# Substitutions in a minibinder against a DUF3368 protein

The target is a DUF3368 domain-containing protein from Thermodesulfobacteriales, or possibly one domain of it. Its site combines hydrophobic helical surface, adjoining loops and several arginines and lysines.

Target sequence: MPEKFVVNASPLIILGKINQLHLLPSLADELVVPYGVFKEILAGSPGDPAREWLNGPGKAFVKEIGPLEPEVLKWDLGLGETEVLTFAYRNRDFIALLDDRAARKCAKTLDIKTKGTLAILVLARKRKLLPDITTVLDRIEQAGFYVSPSLLKAVKRLASE

Starting binder: MSRRRRRSSRRYRELRREFRRDFFKNKARQFGLYGFYKDAAKDGSLDLLYDVFDDEFEEAFDKKYDQ

Modelled complex:
């Protein structure tokens, strides 16, 4: 089944820093970057790769979400996360790409499909869009993102089939 | 009867929860992650397992319980 993603800032920032933003349109038939997420990333550092991508090829995926969903608003999340979850709540065939624990808990309570950044990398490796997973994990750590030894082991095992 | 109505019944939700638990326990064992399954909730390894195989789970559950 072709997948449809609505993506939060964290997966964009991480994939940007490891130069793997191309994975999102490669894995998905439809990709949505909510306007609140777009604004959040634009407010970040001028050289951040996700920011540059959203001012270039990523701009085509930016979408205004409209009124925020009351069932999501109860969770008092950031604007970007609220827009991601609002969109996914109303479009159940979309997978919400989220890393934050509170946002993922909201999604699970509302029966919204989710995937985190590391899962995207595992799926990309399984579809042979990545030559190997270890190099990408090294880049994540070099970019300053901590991944525990047990989580690294899980990523490597799940990526190997 | 719509799939949405059947999915909201208490019996359907209980059957889904039990099937889900067994499905992901078996997946954890298949990939040598069983110890992680018991201890892994804190570091995100269980969420990773769910994220990677949730489509396969949904397909398997629908095939068994939506016929």
């Amino acid at each position: 089944m072709p997948e449809k993603f609505v993506v939060n800032a964290s997966p964009l920032i991480i994939l940007g820093k490891i130069n793997q933003l191309h994975l999102l349109p490669s894995l998905a038939d439809e990709l949505v970057v909510p306007y609140g997420v777009f604004k959040e990333i634009l407010a970040g550092s001028p050289g951040d790769p996700a920011r540059e991508w959203l001012n270039g090829p990523g701009k085509a995926f930016v979408k205004e979400i409209g009124p925020l969903e009351p069932e999501v608003l109860k969770w008092d999340l950031g604007l970007g996360e609220t827009e991601v979850l609002t969109f996914a709540y109303r479009n159940r065939d979309f997978i919400a790409l989220l890393d934050d624990r509170a946002a993922r808990k909201c999604a699970k309570t509302l029966d919204i499909k989710t995937k985190g950044t590391l899962a995207i990398l595992v799926l990309a490796r399984k579809r042979k869009l990545l030559p190997d997973i270890t190099t990408v994990l090294d880049r994540i750590e070099q970019a300053g993102f901590y991944v525990s030894p047990s989580l690294l082991k899980a990523v490597k095992r799940l990526a190997s089939e | 009867m719509s799939r949405r109505r059947r999915r909201s019944s208490r019996r359907y939700r209980e059957l889904r929860r039990e099937f889900r638990r067994d499905f992901f326990k078996n997946k954890a064992r298949q990939f040598g992650l069983y110890g992680f399954y018991k201890d892994a909730a804190k570091d995100g390894s269980l969420d990773l397992l769910y994220d990677v195989f949730d489509d396969e789970f949904e397909e398997a559950f629908d095939k068994k319980y939506d016929q």

All structures here are computed, and every effect on binding is estimated from the modelled interface rather than measured. Each mutant is built on and compared with the template, the best design so far. The binder has 67 residues, so higher numbers always belong to the target.

## 1. L48V + D54Y

How does the starting design respond to this pair?

L48V + D54Y is predicted to be neutral. The smaller V48 keeps target L118, V155 and L158 but loses A119, L151 and A154, while Y54 reaches K113. New salt bridges from binder R16 and R20 to D111 may offset the losses. The template stays.

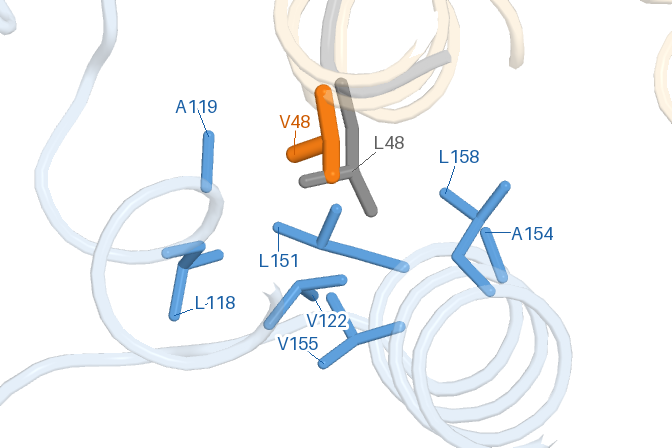
L48V near L118, V155 and L158, with the old side chain gray, the new one orange and target residues blue. Each close-up shows one of several predicted models, with close polar atoms joined by dashes; the text counts only contacts that most of the models share.

## 2. D43N + D51E

What if one aspartate loses its charge and another grows longer?

D43N + D51E leaves predicted binding about the same and is not kept. N43 loses hydrogen bonds to target S148 and S150. E51 preserves the aspartate's salt bridge to R104 and hydrogen bonds to K115 and G116, and also bonds to T114.

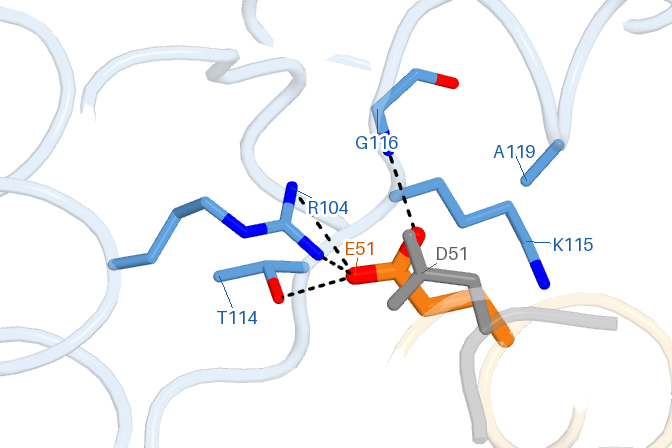
D51E beside target R104, T114, K115 and G116.

## 3. F31Q + G32A

What follows from altering the end of the binder's first helix?

With F31Q + G32A, predicted affinity falls sharply. In the template, F31 rests on target L158 and the G32 backbone hydrogen-bonds to R157. The mutant cannot be placed reliably, so lost hydrophobic contact or a strained loop remains a guess.

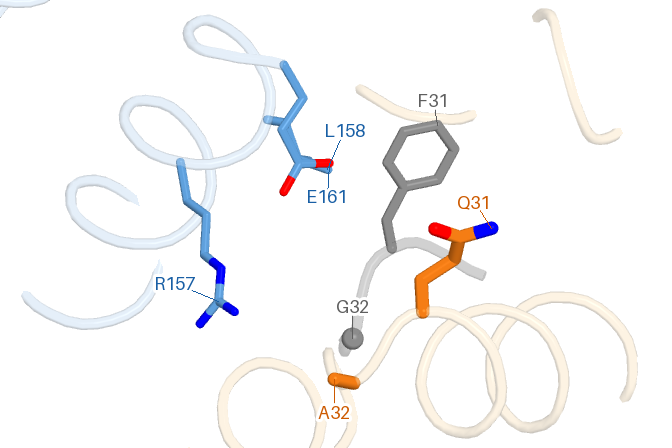
F31Q + G32A near target R157, L158 and E161.

## 4. F36E + L48I

How does a new acid fare alongside a leucine isomer?

F36E + L48I is predicted to bind better and becomes the template. F36 lies against target S150 and K153, whereas E36 only grazes S150. I48 retains the leucine's partners except A154, and binder D43 loses its hydrogen bonds. These contacts do not explain the gain, though an acid may suit the basic surroundings.

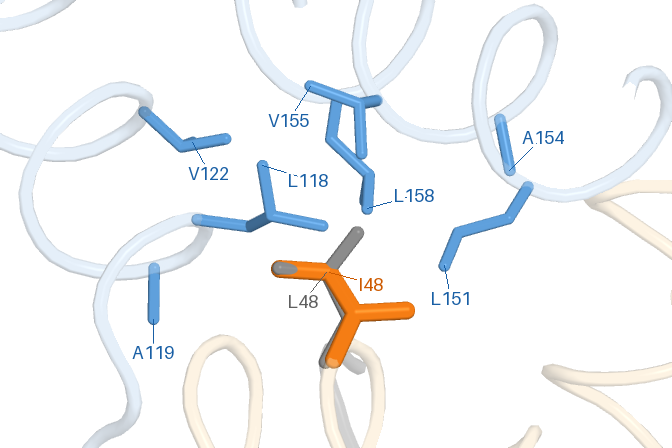
L48I among target L118, A119, L151, V155 and L158.

## 5. F31M + G32P

What do a flexible side chain and a rigid neighbour do?

Predicted binding is weaker for F31M + G32P. M31 keeps target R157 and L158 but lacks the ring's contact with E161, and P32 now meets R157. Either the missing ring or proline's restricted backbone could be responsible.

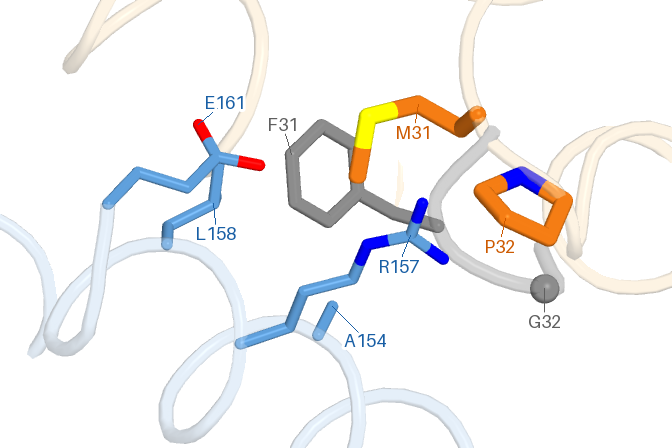
F31M + G32P beside target R157, L158 and E161.

## 6. E36Y + D66N

What happens when neutral residues replace these acids?

E36Y + D66N is predicted to be deleterious. Y36 sits more fully against target S150 than E36 does, and position 66 has no lasting contact either way. Losing negative charge may be costly against this basic site.

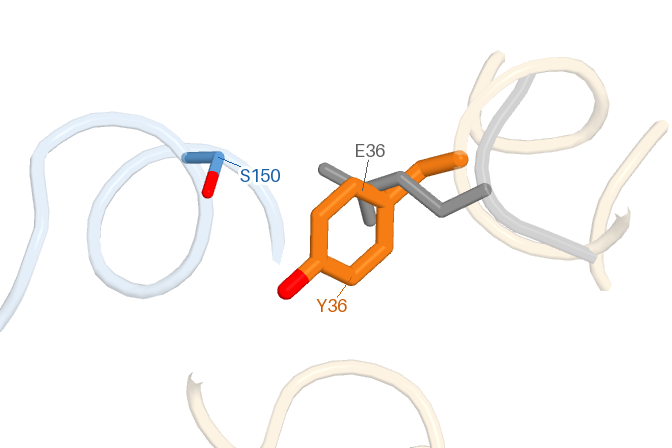
E36Y near target S150, with the old binder overlaid on the new pose.

## 7. K42Q + D51N

Can amides stand in for these charged residues?

K42Q + D51N is far less likely to bind, by the model, and has no dependable placement. K42 only brushes target R101, but D51 pairs with R104 and bonds to the K115–G116 loop. Asparagine cannot form that salt bridge, making D51N the likelier cause.

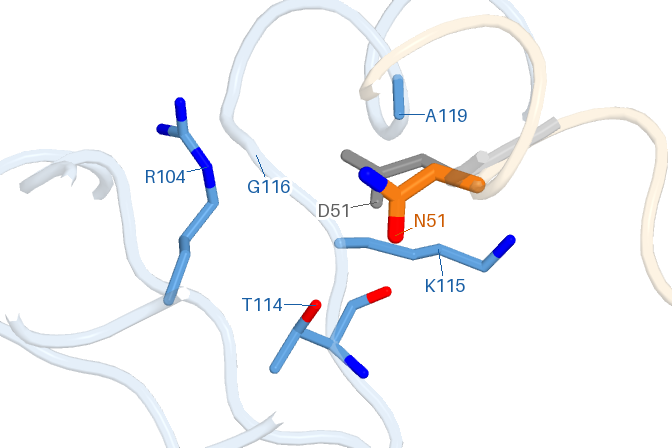
D51N beside target R104, K115 and G116.

## 8. F31S + I48E

How do polar side chains fare at these positions?

F31S + I48E is predicted to bind much worse, and its position on the target is uncertain. Serine removes the ring lying on R157, L158 and E161. Glutamate would bring a charge among L118, A119 and L151, where I48 sits, probably at a high cost in shedding water.

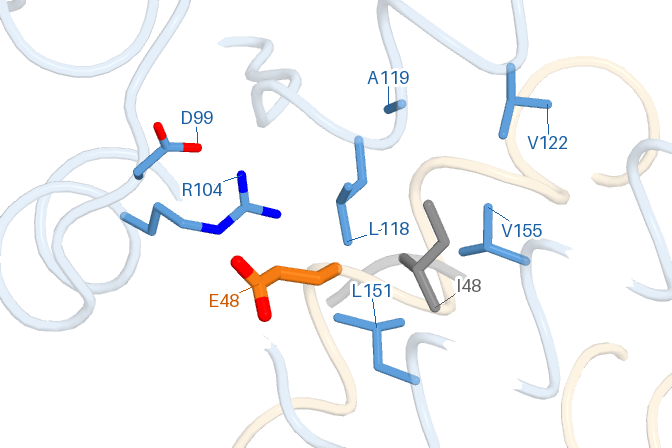
I48E with target L118, A119, V122 and L151.

## 9. K42E + D51W

What comes of a charge reversal plus a bulky ring?

Predicted affinity drops steeply with K42E + D51W, and no trustworthy complex emerges. K42 is marginal to the interface, whereas tryptophan removes the charge facing target R104 and may crowd the neighbouring loop.

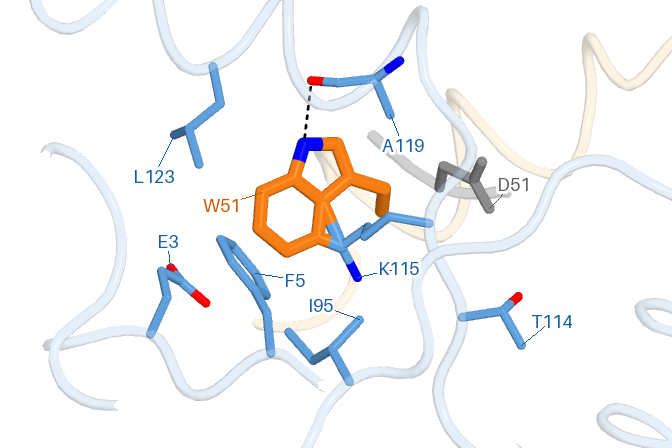
D51W with target E3, F5, T114, K115 and A119.

## 10. L33Q + I48V

What if the binder's loop gains an amide while position 48 shrinks?

L33Q + I48V is predicted to bind worse. Position 33 trades target S150 and A154 for a hydrogen bond to K153, and V48 loses A119, L151 and V155. Binder D47 also loses its salt bridge to R104. New polar contacts apparently do not repay these losses.

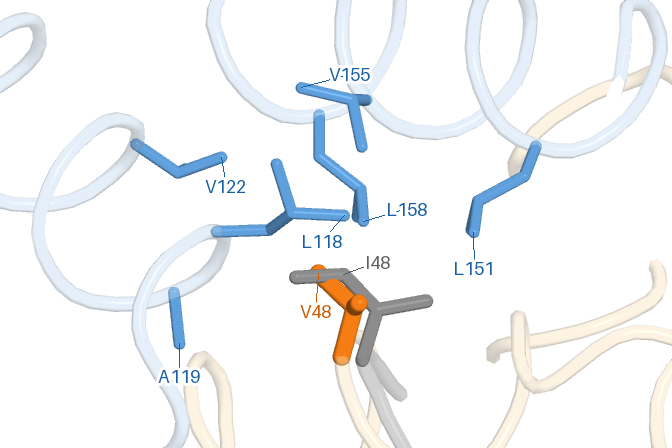
I48V among target L118, A119, L151 and L158.

## 11. D43E + D47G

Does it matter if one acid is lengthened and another removed?

By the model, D43E + D47G is less likely to bind. Position 43 still just skims target R101, while glycine gives up the D47 salt bridge and packing with R104, the more plausible cause.

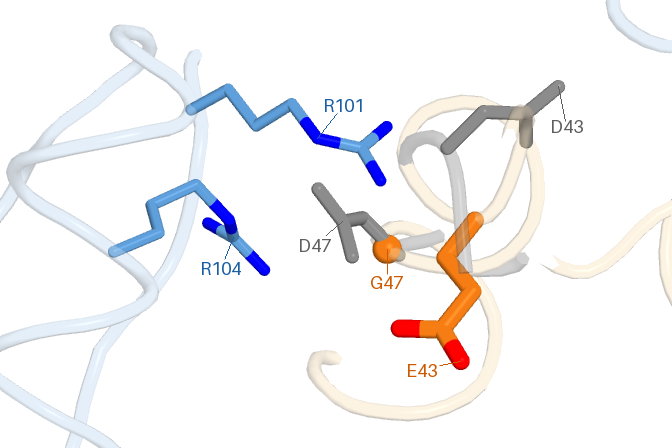
D43E + D47G near target R101 and R104.

## 12. L33M + L49K

How do methionine and lysine compare with these leucines?

L33M + L49K is predicted to be strongly deleterious, leaving the bound arrangement unresolved. In the template, L33 touches target S150 and A154, and L49 touches L158. Methionine is a mild change, so suspicion falls on placing lysine's charge against a hydrophobic residue.

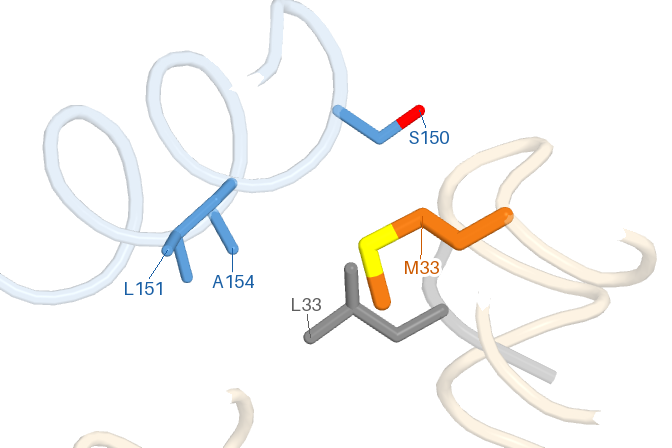
L33M beside target S150, L151 and A154.

## 13. G44A + D51G

What results from removing one glycine and introducing another?

Predicted binding is far weaker for G44A + D51G, which cannot be positioned with confidence. G44 makes only glancing contact with target R101, while D51G deletes a partner of R104 and may loosen the binder's helix. Alanine could also strain the binder's loop.

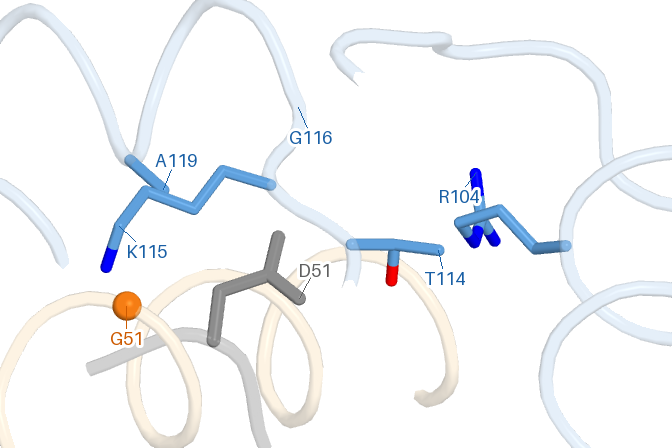
D51G near target R104, K115 and G116.

## 14. L33N + K42N

What does asparagine do at both positions?

L33N + K42N lowers predicted affinity greatly. N33 loses the leucine's contacts with target S150 and A154 and finds no lasting replacement, while position 42 stays at the fringe of R101. This suggests that nonpolar contact at position 33 matters.

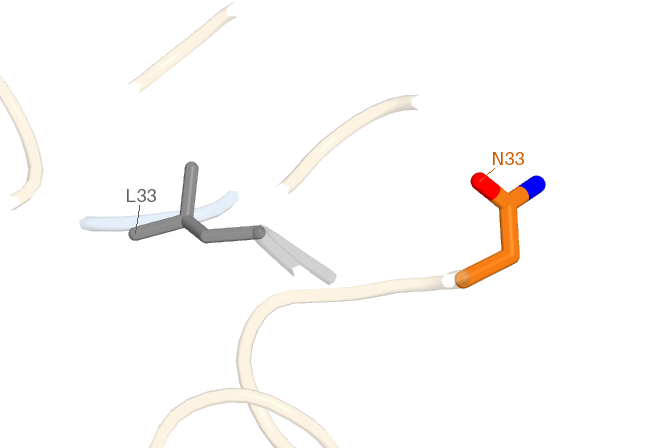
L33N, with the old binder overlaid on the new pose and no target residue near enough to draw.

## 15. L49I + D51E

How does a pair of conservative substitutions turn out?

L49I + D51E is predicted to bind worse. I49 still meets target L158, and E51 keeps the aspartate's partners while adding T114. Elsewhere, binder D47 gains a salt bridge to K108 and I48 loses V155. The contacts offer no clear explanation.

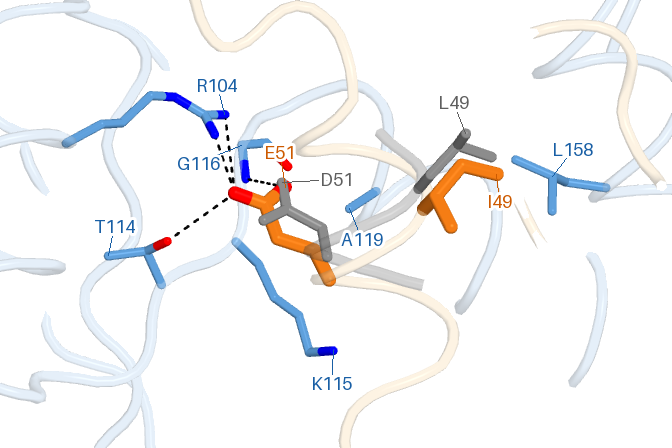
L49I + D51E with target R104, T114, K115 and L158.

## 16. S8K + K42R

What is the effect of basic substitutions outside the main interface?

Predicted affinity falls with S8K + K42R. Neither new side chain holds a target contact, but the binder shifts. Its E36 and D39 engage S150 while I48 leaves L118, A119 and V155, which may account for the decline.

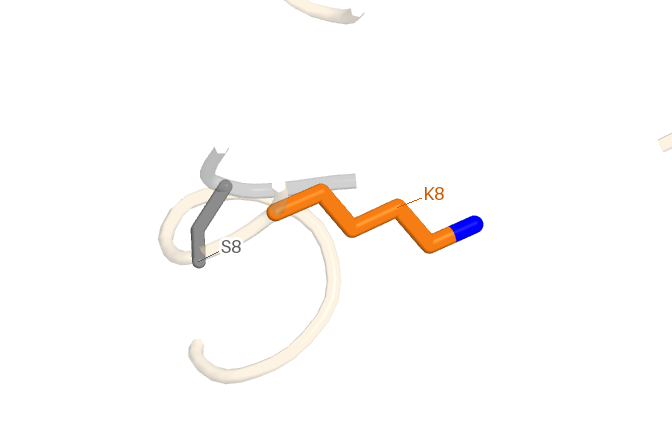
S8K, with the old binder superimposed on the new pose and no target residue within drawing range.

## 17. G44A + L49Y

What if both of these residues grow?

G44A + L49Y is much less likely to bind, by the model, which finds no reliable placement. Tyrosine may be too large where L49 meets target L158. However, G44A also appears in mutant 13, so the loop substitution could be to blame.

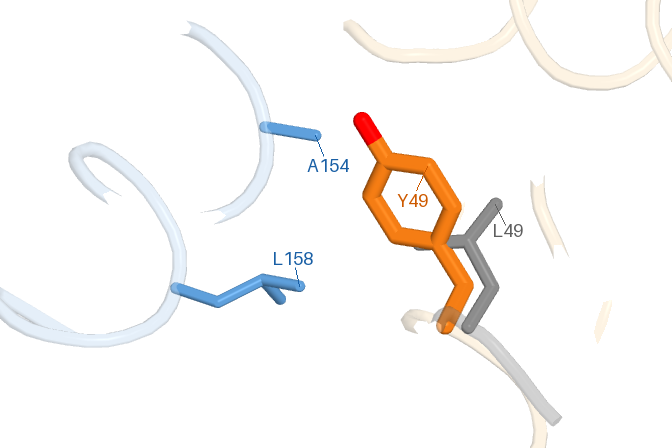
L49Y near target A154 and L158.

## 18. F31Y + V52L

How do an added hydroxyl and a longer aliphatic side chain fare?

F31Y + V52L is predicted to be beneficial and becomes the template. Y31 keeps the ring's contacts and adds a hydrogen bond to target E161. L52 retains V122 and L158 and also reaches A119, although I48 loses V155. Either substitution could supply the gain.

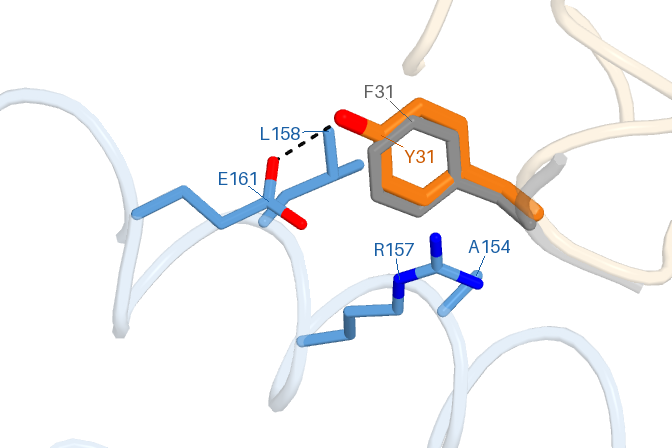
F31Y beside target R157, L158 and E161.

## 19. R4E + A40M

What happens at two positions that lack lasting target contacts?

Predicted binding is stronger with R4E + A40M, and both are kept. M40 reaches target S150 and A154, plausibly filling space that alanine leaves open. E4 still has no steady partner, though reducing the binder's positive charge might help.

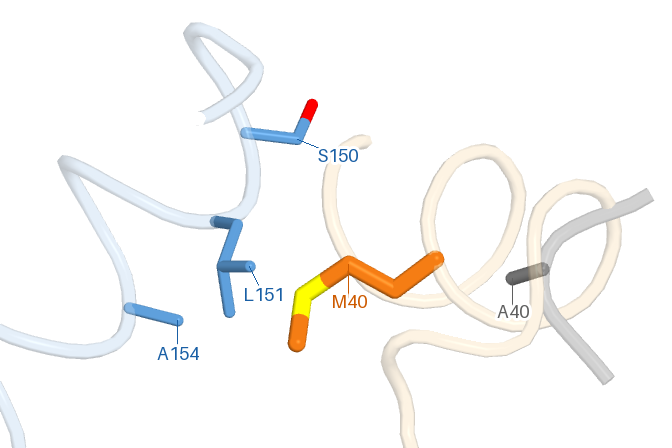
A40M against target S150, L151 and A154.

## What the predictions favor

The best design is mutant 19, carrying R4E + F31Y + F36E + A40M + L48I + V52L. It is predicted to bind far better than the start, with a confidently modelled interface.

Final binder: MSRERRRSSRRYRELRREFRRDFFKNKARQYGLYGEYKDMAKDGSLDILYDLFDDEFEEAFDKKYDQ

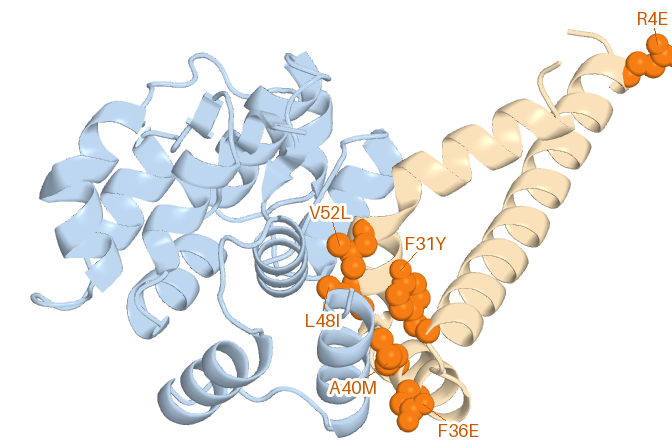
The final complex, with the target pale blue, the binder pale orange and side chains that differ from the start as orange spheres.

Because substitutions come in pairs, preferences at single positions are inferences. The predictions favor an aliphatic face on the binder's third helix: I48 against target L118, A119, L151 and L158, L49 against L158, and L52 against A119, V122 and L158. Beside it they favor acids at 47 and 51 to pair with R104, with D51 also bonding to the K115–G116 loop.

Along the target helix spanning S150 to L158, they favor an aromatic ring at binder position 31, hydrophobic side chains at 33 and 40, and glutamate at 36, which pairs with K153 in the final model. The Y31 hydrogen bond to E161 does not persist there, so ring packing looks the steadier feature.

The predictions argue against charges at 48 or 49, removing the acids at 47 or 51, and polar, nonaromatic residues at 31 or 33. Replacing the binder's loop glycines, G32 and G44, or its K42 also warrants caution, since every mutant that does so is predicted to bind worse.